Biochemist: The target is acyl carrier protein phosphodiesterase from Dyadobacter: MNFLAHLLLSGDNERVILGNYAGDFIKGRLTVERTVNWDQDYLLGLRLHRYIDSFTDAHPAVREAKKMVSRLFGKLSGIIIDIYFDYFLAKHFFEISGQDLTFYAQQMYGVIERNENFLPAEMKPMLRSMIRQDWLAGYATFEGIDLTFQRMSGRASYLEPIRYAGLELRENELFYEKCFLQFYPQLSLAADNFIRTGHS

The starting binder is a nanobody: QVQLVESGGGMVQPGGSLRLSCAASGFSISGFFMSWVRRAPGKGPEWVSYISGKIGLTIYADSVKGRFTISRDNAKNTLYLQMNSLKPEDTALYYCARVRLIPGKDSIYWGQGTQVTVSS

The predicted pose of the binder on its target:
Amino acid sequence: MNFLAHLLLSGDNERVILGNYAGDFIKGRLTVERTVNWDQDYLLGLRLHRYIDSFTDAHPAVREAKKMVSRLFGKLSGIIIDIYFDYFLAKHFFEISGQDLTFYAQQMYGVIERNENFLPAEMKPMLRSMIRQDWLAGYATFEGIDLTFQRMSGRASYLEPIRYAGLELRENELFYEKCFLQFYPQLSLAADNFIRTGHS
Amino acid sequence: QVQLVESGGGMVQPGGSLRLSCAASGFSISGFFMSWVRRAPGKGPEWVSYISGKIGLTIYADSVKGRFTISRDNAKNTLYLQMNSLKPEDTALYYCARVRLIPGKDSIYWGQGTQVTVSS
């Protein structure tokens, strides 16, 4: 899953939200020794991020979606499916969350800015671009998805092929939507349980 | 005012069938994710099935796949669960639910449930 799902699946605790938002940028094991003095809700958010990714990668419906995409994009299928699934989350956002996507996006930008001191320095320019360009609301449209793939394709030469991955989404939208709807309810329950128990 | 009323529970022998109904009022079931959830004696809630509001895509727990079928009649605003090949472990109180799919679930609406008992 990408930024929208990680934010939504964090619940209402701002530090859990921040940890989940930052999760891809915090490398290495989260050992007791390393994390003893960390904010415990932020740490829960980091662990929740890793749990969501692990649950996602293991899920049969996600594997079927990756299998379809990998015919065109090979080992880039995971990155691509994460973005496709944030598109469907955004597309169904009111039915899933009971909230308006545009309003939710502005609330989340506020949460992240208030807690910006928890972010690695390398994330701060990305945060400013995310807010200025409204990336979270952008997931709801093919245009916004195309821009997302365009931005990611520029990060490294091996990512260049994903620039056009929005075309596959349009061509096979119903197939990927079925995979998402088979997967997401289980992910939501798993994330809720993880938060309530502190781990799976 | 949102209301969900389950019916169709009862006692049945292993291998038998039952059909549960959930009459909804105060909202349209086609606009929401709807679910069947069960509570076995001494256990917490277990989701059984979902049906998506917009597309009507059906999703099942592994324990009931191939045996249970969720469906809806939008004109009657009613959700159904057809239960075939029932096992003693299916014994539970079955609830119909309108579900938000977020942590914290501050807007799940439940009915009172209908009892299903599977025993010899």

Numbering runs sequentially along each chain, not by an antibody scheme. How does it sit?

Structural biologist: Every structure and binding outcome here is computed, and none is measured. In the binder's CDR1 loop, F33 rests on target E95, I96 and L181. CDR2 lies against helical target residues H92, E177, L181, Q182 and P185. In CDR3, L101 pairs backbones with target I96, while I102 and P103 reach target L8 and L9. This design is our first reference.

Biochemist: Are S to H at binder position 30 and I to K at 55 worth making together?

Structural biologist: Probably not; binding is predicted to fall. Binder S30 only grazes target E95, whereas I55 sits against target H92 and E177. Losing that hydrophobic side chain may matter, but the mutant has no reliable pose and the effects cannot be separated.

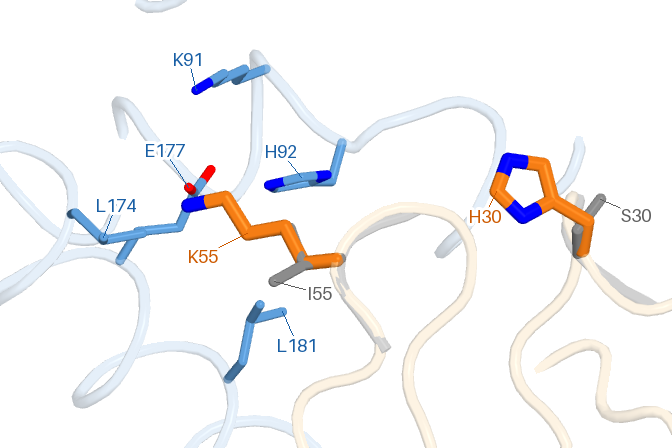
I55K and S30H laid onto the reference pose, with old side chains gray, new ones orange and target residues, including H92 and E177, blue. These views use one predicted model apiece and draw its polar contacts as dashes; the discussion ignores those that don't recur across predictions.

Biochemist: Which binds more tightly, the reference or L to V at position 101?

Structural biologist: The reference, by a large predicted margin. Besides its backbone bonds, binder L101 nestles against target I96, Y184 and P185. The mutant cannot be placed confidently; shorter, beta-branched valine probably fills that space poorly.

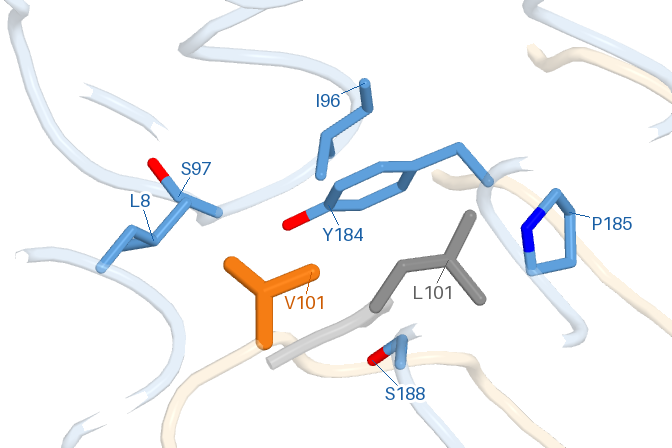
L101V with target I96, Y184 and P185.

Biochemist: Does F to E at position 33 hurt binding?

Structural biologist: Yes, severely, in the prediction. No dependable pose emerges, but swapping the ring for a carboxylate plausibly sacrifices hydrophobic contact with target I96 and L181 and repels target E95.

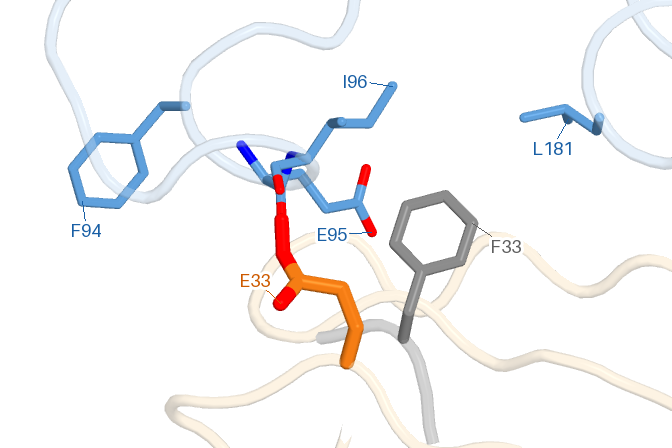
F33E with target E95, I96 and L181.

Biochemist: What is expected from G to N at position 31 with P to K at 103?

Structural biologist: Likely much weaker binding, with no settled pose. Binder G31 hardly meets the target, while P103 lies against target L9, D192 and I195. I suspect the loss of proline's rigid, nonpolar ring, though either substitution could contribute.

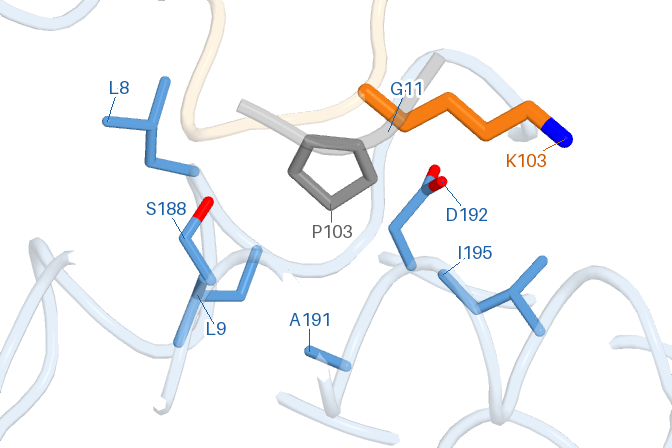
P103K with target L9, D192 and I195.

Biochemist: How about K to Y at position 54, in CDR2? Worth it?

Structural biologist: Probably not; predicted binding drops. Binder K54 only brushes target E95 and the mutant's placement is uncertain, so the contacts don't explain the loss.

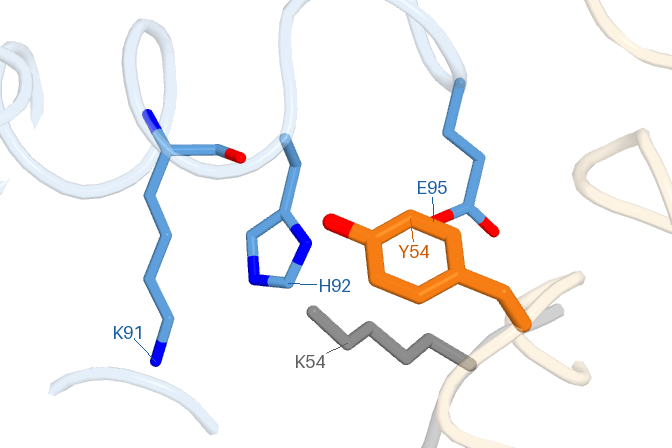
K54Y with target K91, H92 and E95.

Biochemist: Compare I to R at position 55 with the reference. Which binds better?

Structural biologist: The reference is predicted to. The mutant lacks a trustworthy pose, but a long, charged chain may fit against target H92 and E177 less well than compact isoleucine, despite the glutamate's opposite charge. The earlier lysine mutant is consistent with that.

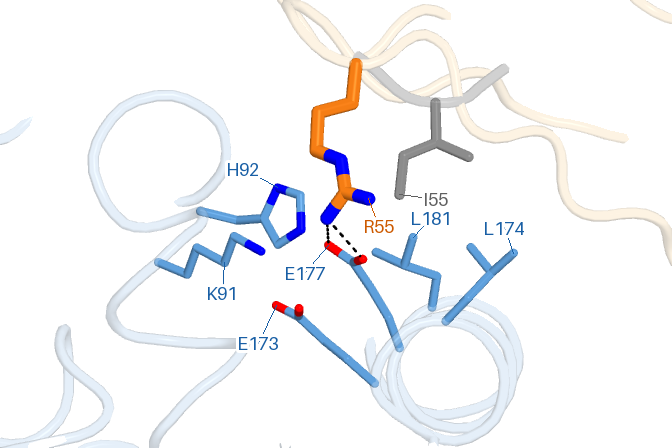
I55R with target H92, E177 and L181.

Biochemist: Do R to N at position 100 and L to F at 101 hurt?

Structural biologist: Yes, a large loss is predicted. In the reference, binder R100 leans on target loop residue G98, and L101 bridges target I96 and Y184. Phenylalanine may be the wrong shape there, but with two substitutions and no clear pose, that is tentative.

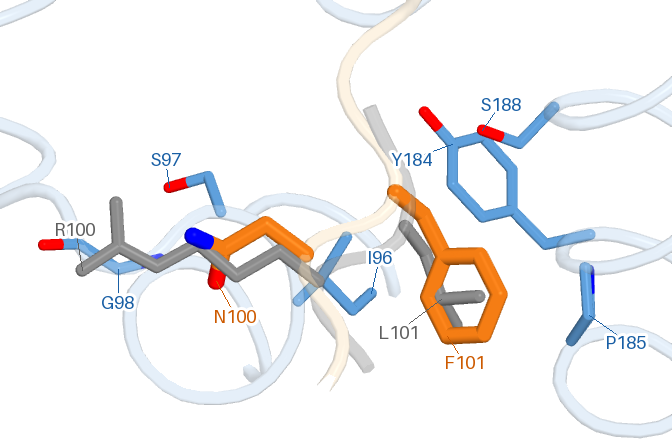
L101F and R100N with target I96, G98 and Y184.

Biochemist: What should we expect from G to R at position 53 with I to F at 102?

Structural biologist: Binding is likely far below the reference. Binder G53 skims target E95, and I102 contacts target L8 and S97, with a backbone hydrogen bond to S188. Added bulk at either position might crowd the interface, though no convincing pose shows it.

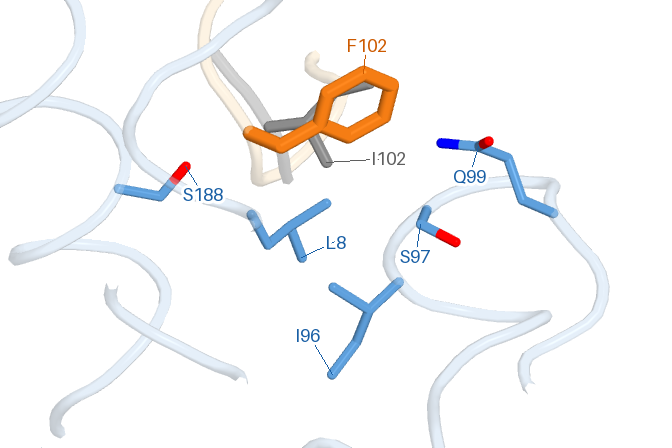
I102F with target L8, S97 and S188.

Biochemist: Is Y to K at position 50, in CDR2, worthwhile?

Structural biologist: Probably not; weaker binding is expected. Binder Y50 lies against target P185, and aromatic rings stack well on proline. Lysine presumably offers a poorer surface, although its placement is unresolved.

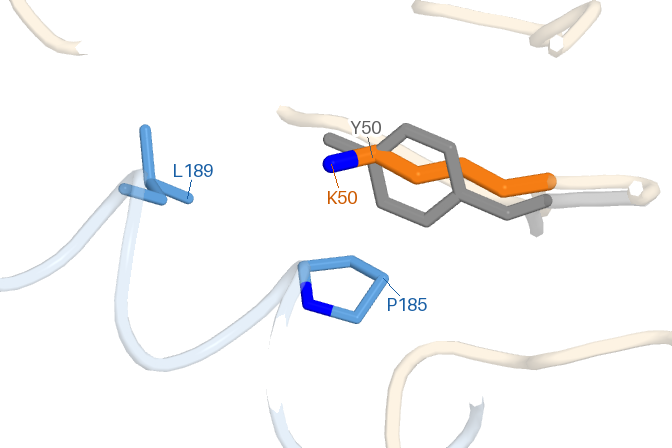
Y50K with target P185 and L189.

Biochemist: Which holds the target more tightly, the reference or G to S at position 31?

Structural biologist: The mutant, according to the prediction, so it becomes the reference. Glycine and serine both make only glancing contact with target E95, which leaves the gain unexplained. Serine might make CDR1 less flexible.

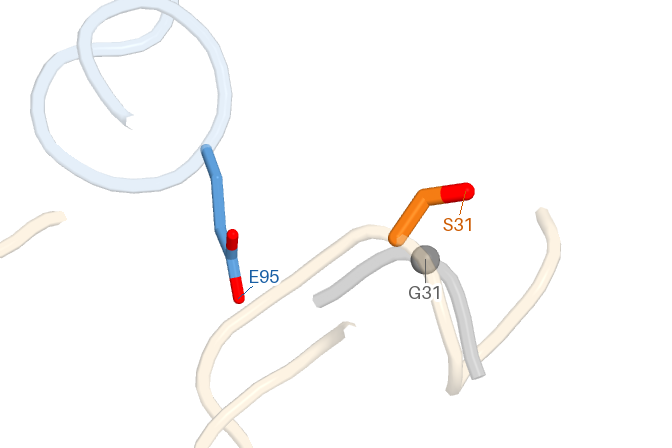
G31S with target E95.

Biochemist: Does combining K to L at position 54 with R to L at 100 hurt?

Structural biologist: No, it is predicted to help greatly, and both carry forward. Binder position 54 keeps the backbone hydrogen bond to target E95 seen in the current reference, and leucine adds packing against target K91 and H92. Binder L100 keeps arginine's contact with target S97 but loses G98. Removing a positive charge beside target K91 may help, though neither substitution is tested alone.

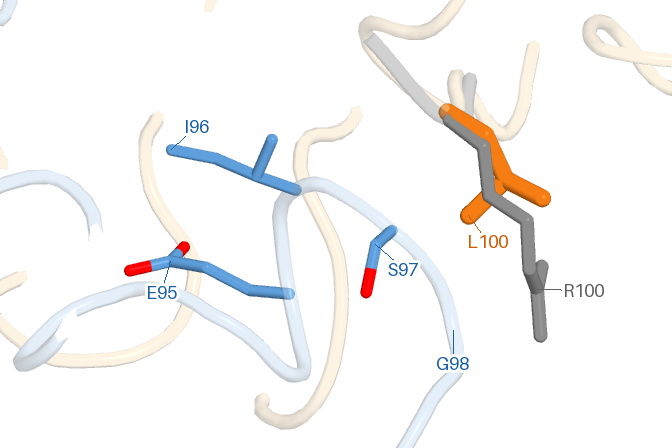
R100L with target I96, S97 and G98.

Biochemist: What is the outlook for L to Y at position 57 with S to N at 107?

Structural biologist: Predicted binding improves, making this the reference. Binder Y57 retains leucine's contacts with target K178 and L181 and adds a hydrogen bond to Q182, although binder F33 and I59 lose contact with target L181. Position 107, in CDR3, has no stable target contact before or after. The new bond is a plausible cause, but isn't isolated.

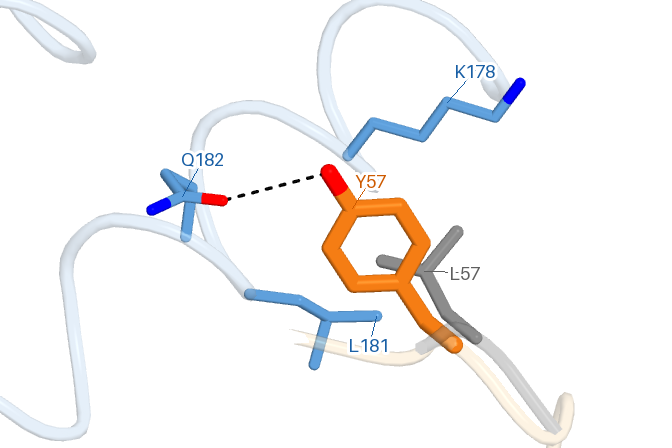
L57Y with target K178, L181 and Q182.

Biochemist: Is G to R at position 53 worth making on its own?

Structural biologist: Probably not; binding is predicted to fall sharply. Binder G53 now has a backbone hydrogen bond to target E95, which arginine scarcely touches. Binder S52 gains a bond to E95, but L54 loses its own, along with its contact with target K91, and binder Y57 loses its bond to target Q182. The side chain seems to displace CDR2.

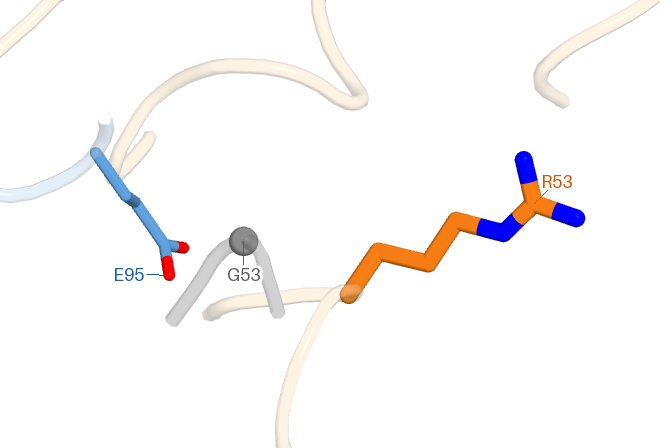
G53R with target E95.

Biochemist: Compare the reference with L to S at position 100 plus L to Y at 101. Which is tighter?

Structural biologist: The reference, as modelled. Binder S100 gives up target S97 and only grazes I96 and G98. Binder Y101 keeps the backbone pairing with target I96 and contact with P185, but trades Y184 for S188, while binder P103 loses target I195. Together they may shift how CDR3 sits.

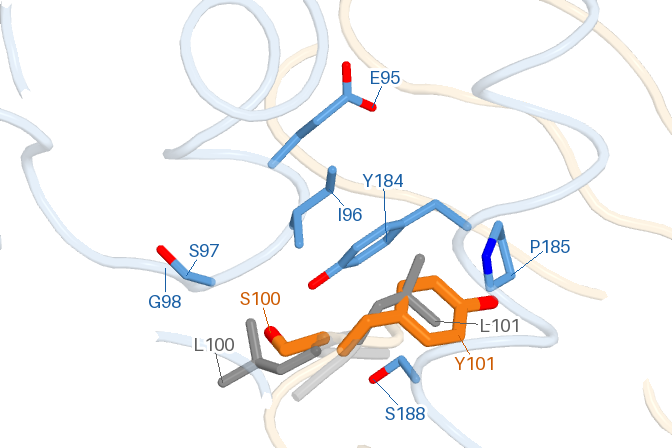
L101Y and L100S with target I96, S97, Y184 and S188.

Biochemist: Does G to K at position 53 hurt?

Structural biologist: Yes, predicted binding is far weaker. Lysine keeps the backbone bond to target E95 and adds packing there, and contacts appear elsewhere, including binder G104 to target R196. Yet binder F32 loses target F94, and binder L54 again loses target K91 and its E95 bond. As with arginine, the loop probably cannot take a long side chain without rearranging.

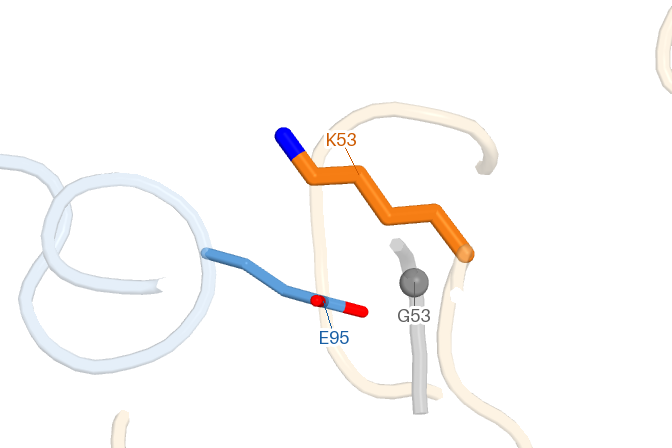
G53K with target E95.

Biochemist: Which design ranks best overall?

Structural biologist: The one carrying S31, L54, Y57, L100 and N107, with a confident modelled interface and far better predicted binding than the start: QVQLVESGGGMVQPGGSLRLSCAASGFSISSFFMSWVRRAPGKGPEWVSYISGLIGYTIYADSVKGRFTISRDNAKNTLYLQMNSLKPEDTALYYCARVLLIPGKDNIYWGQGTQVTVSS

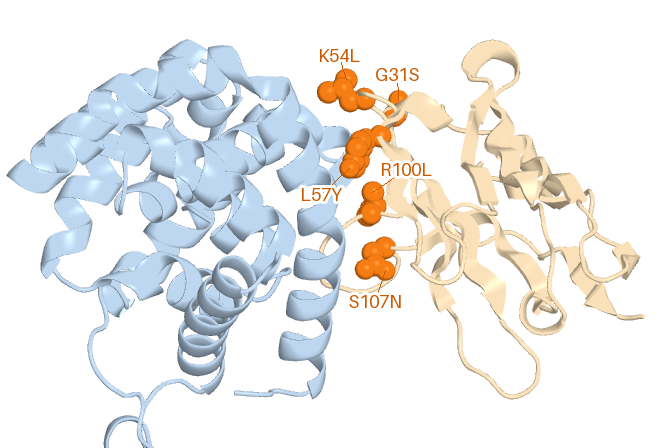
The final complex, with the target pale blue, the binder pale orange and side chains that differ from the start as orange spheres.

Biochemist: So what does this target want from a binder?

Structural biologist: The predictions favor well-fitted hydrophobic side chains around backbone hydrogen bonds to target E95, I96, Y184 and D192. In CDR3, that means leucine at 101 against target Y184 and P185, and probably I102 and P103 against target L8 and L9. They also favor aromatic rings at binder 33 and 50, serine at 31, glycine at 53 and isoleucine at 55. Leucines at 54 and 100 are favored as a pair, as is a hydrogen-bonding tyrosine at 57 alongside N107. They disfavor the charged replacements tried at 33, 50, 53 and 55, tyrosine at 54 and valine at 101. Aromatics at 101 or 102 and lysine at 103 also look best avoided, though that evidence comes only from double mutants.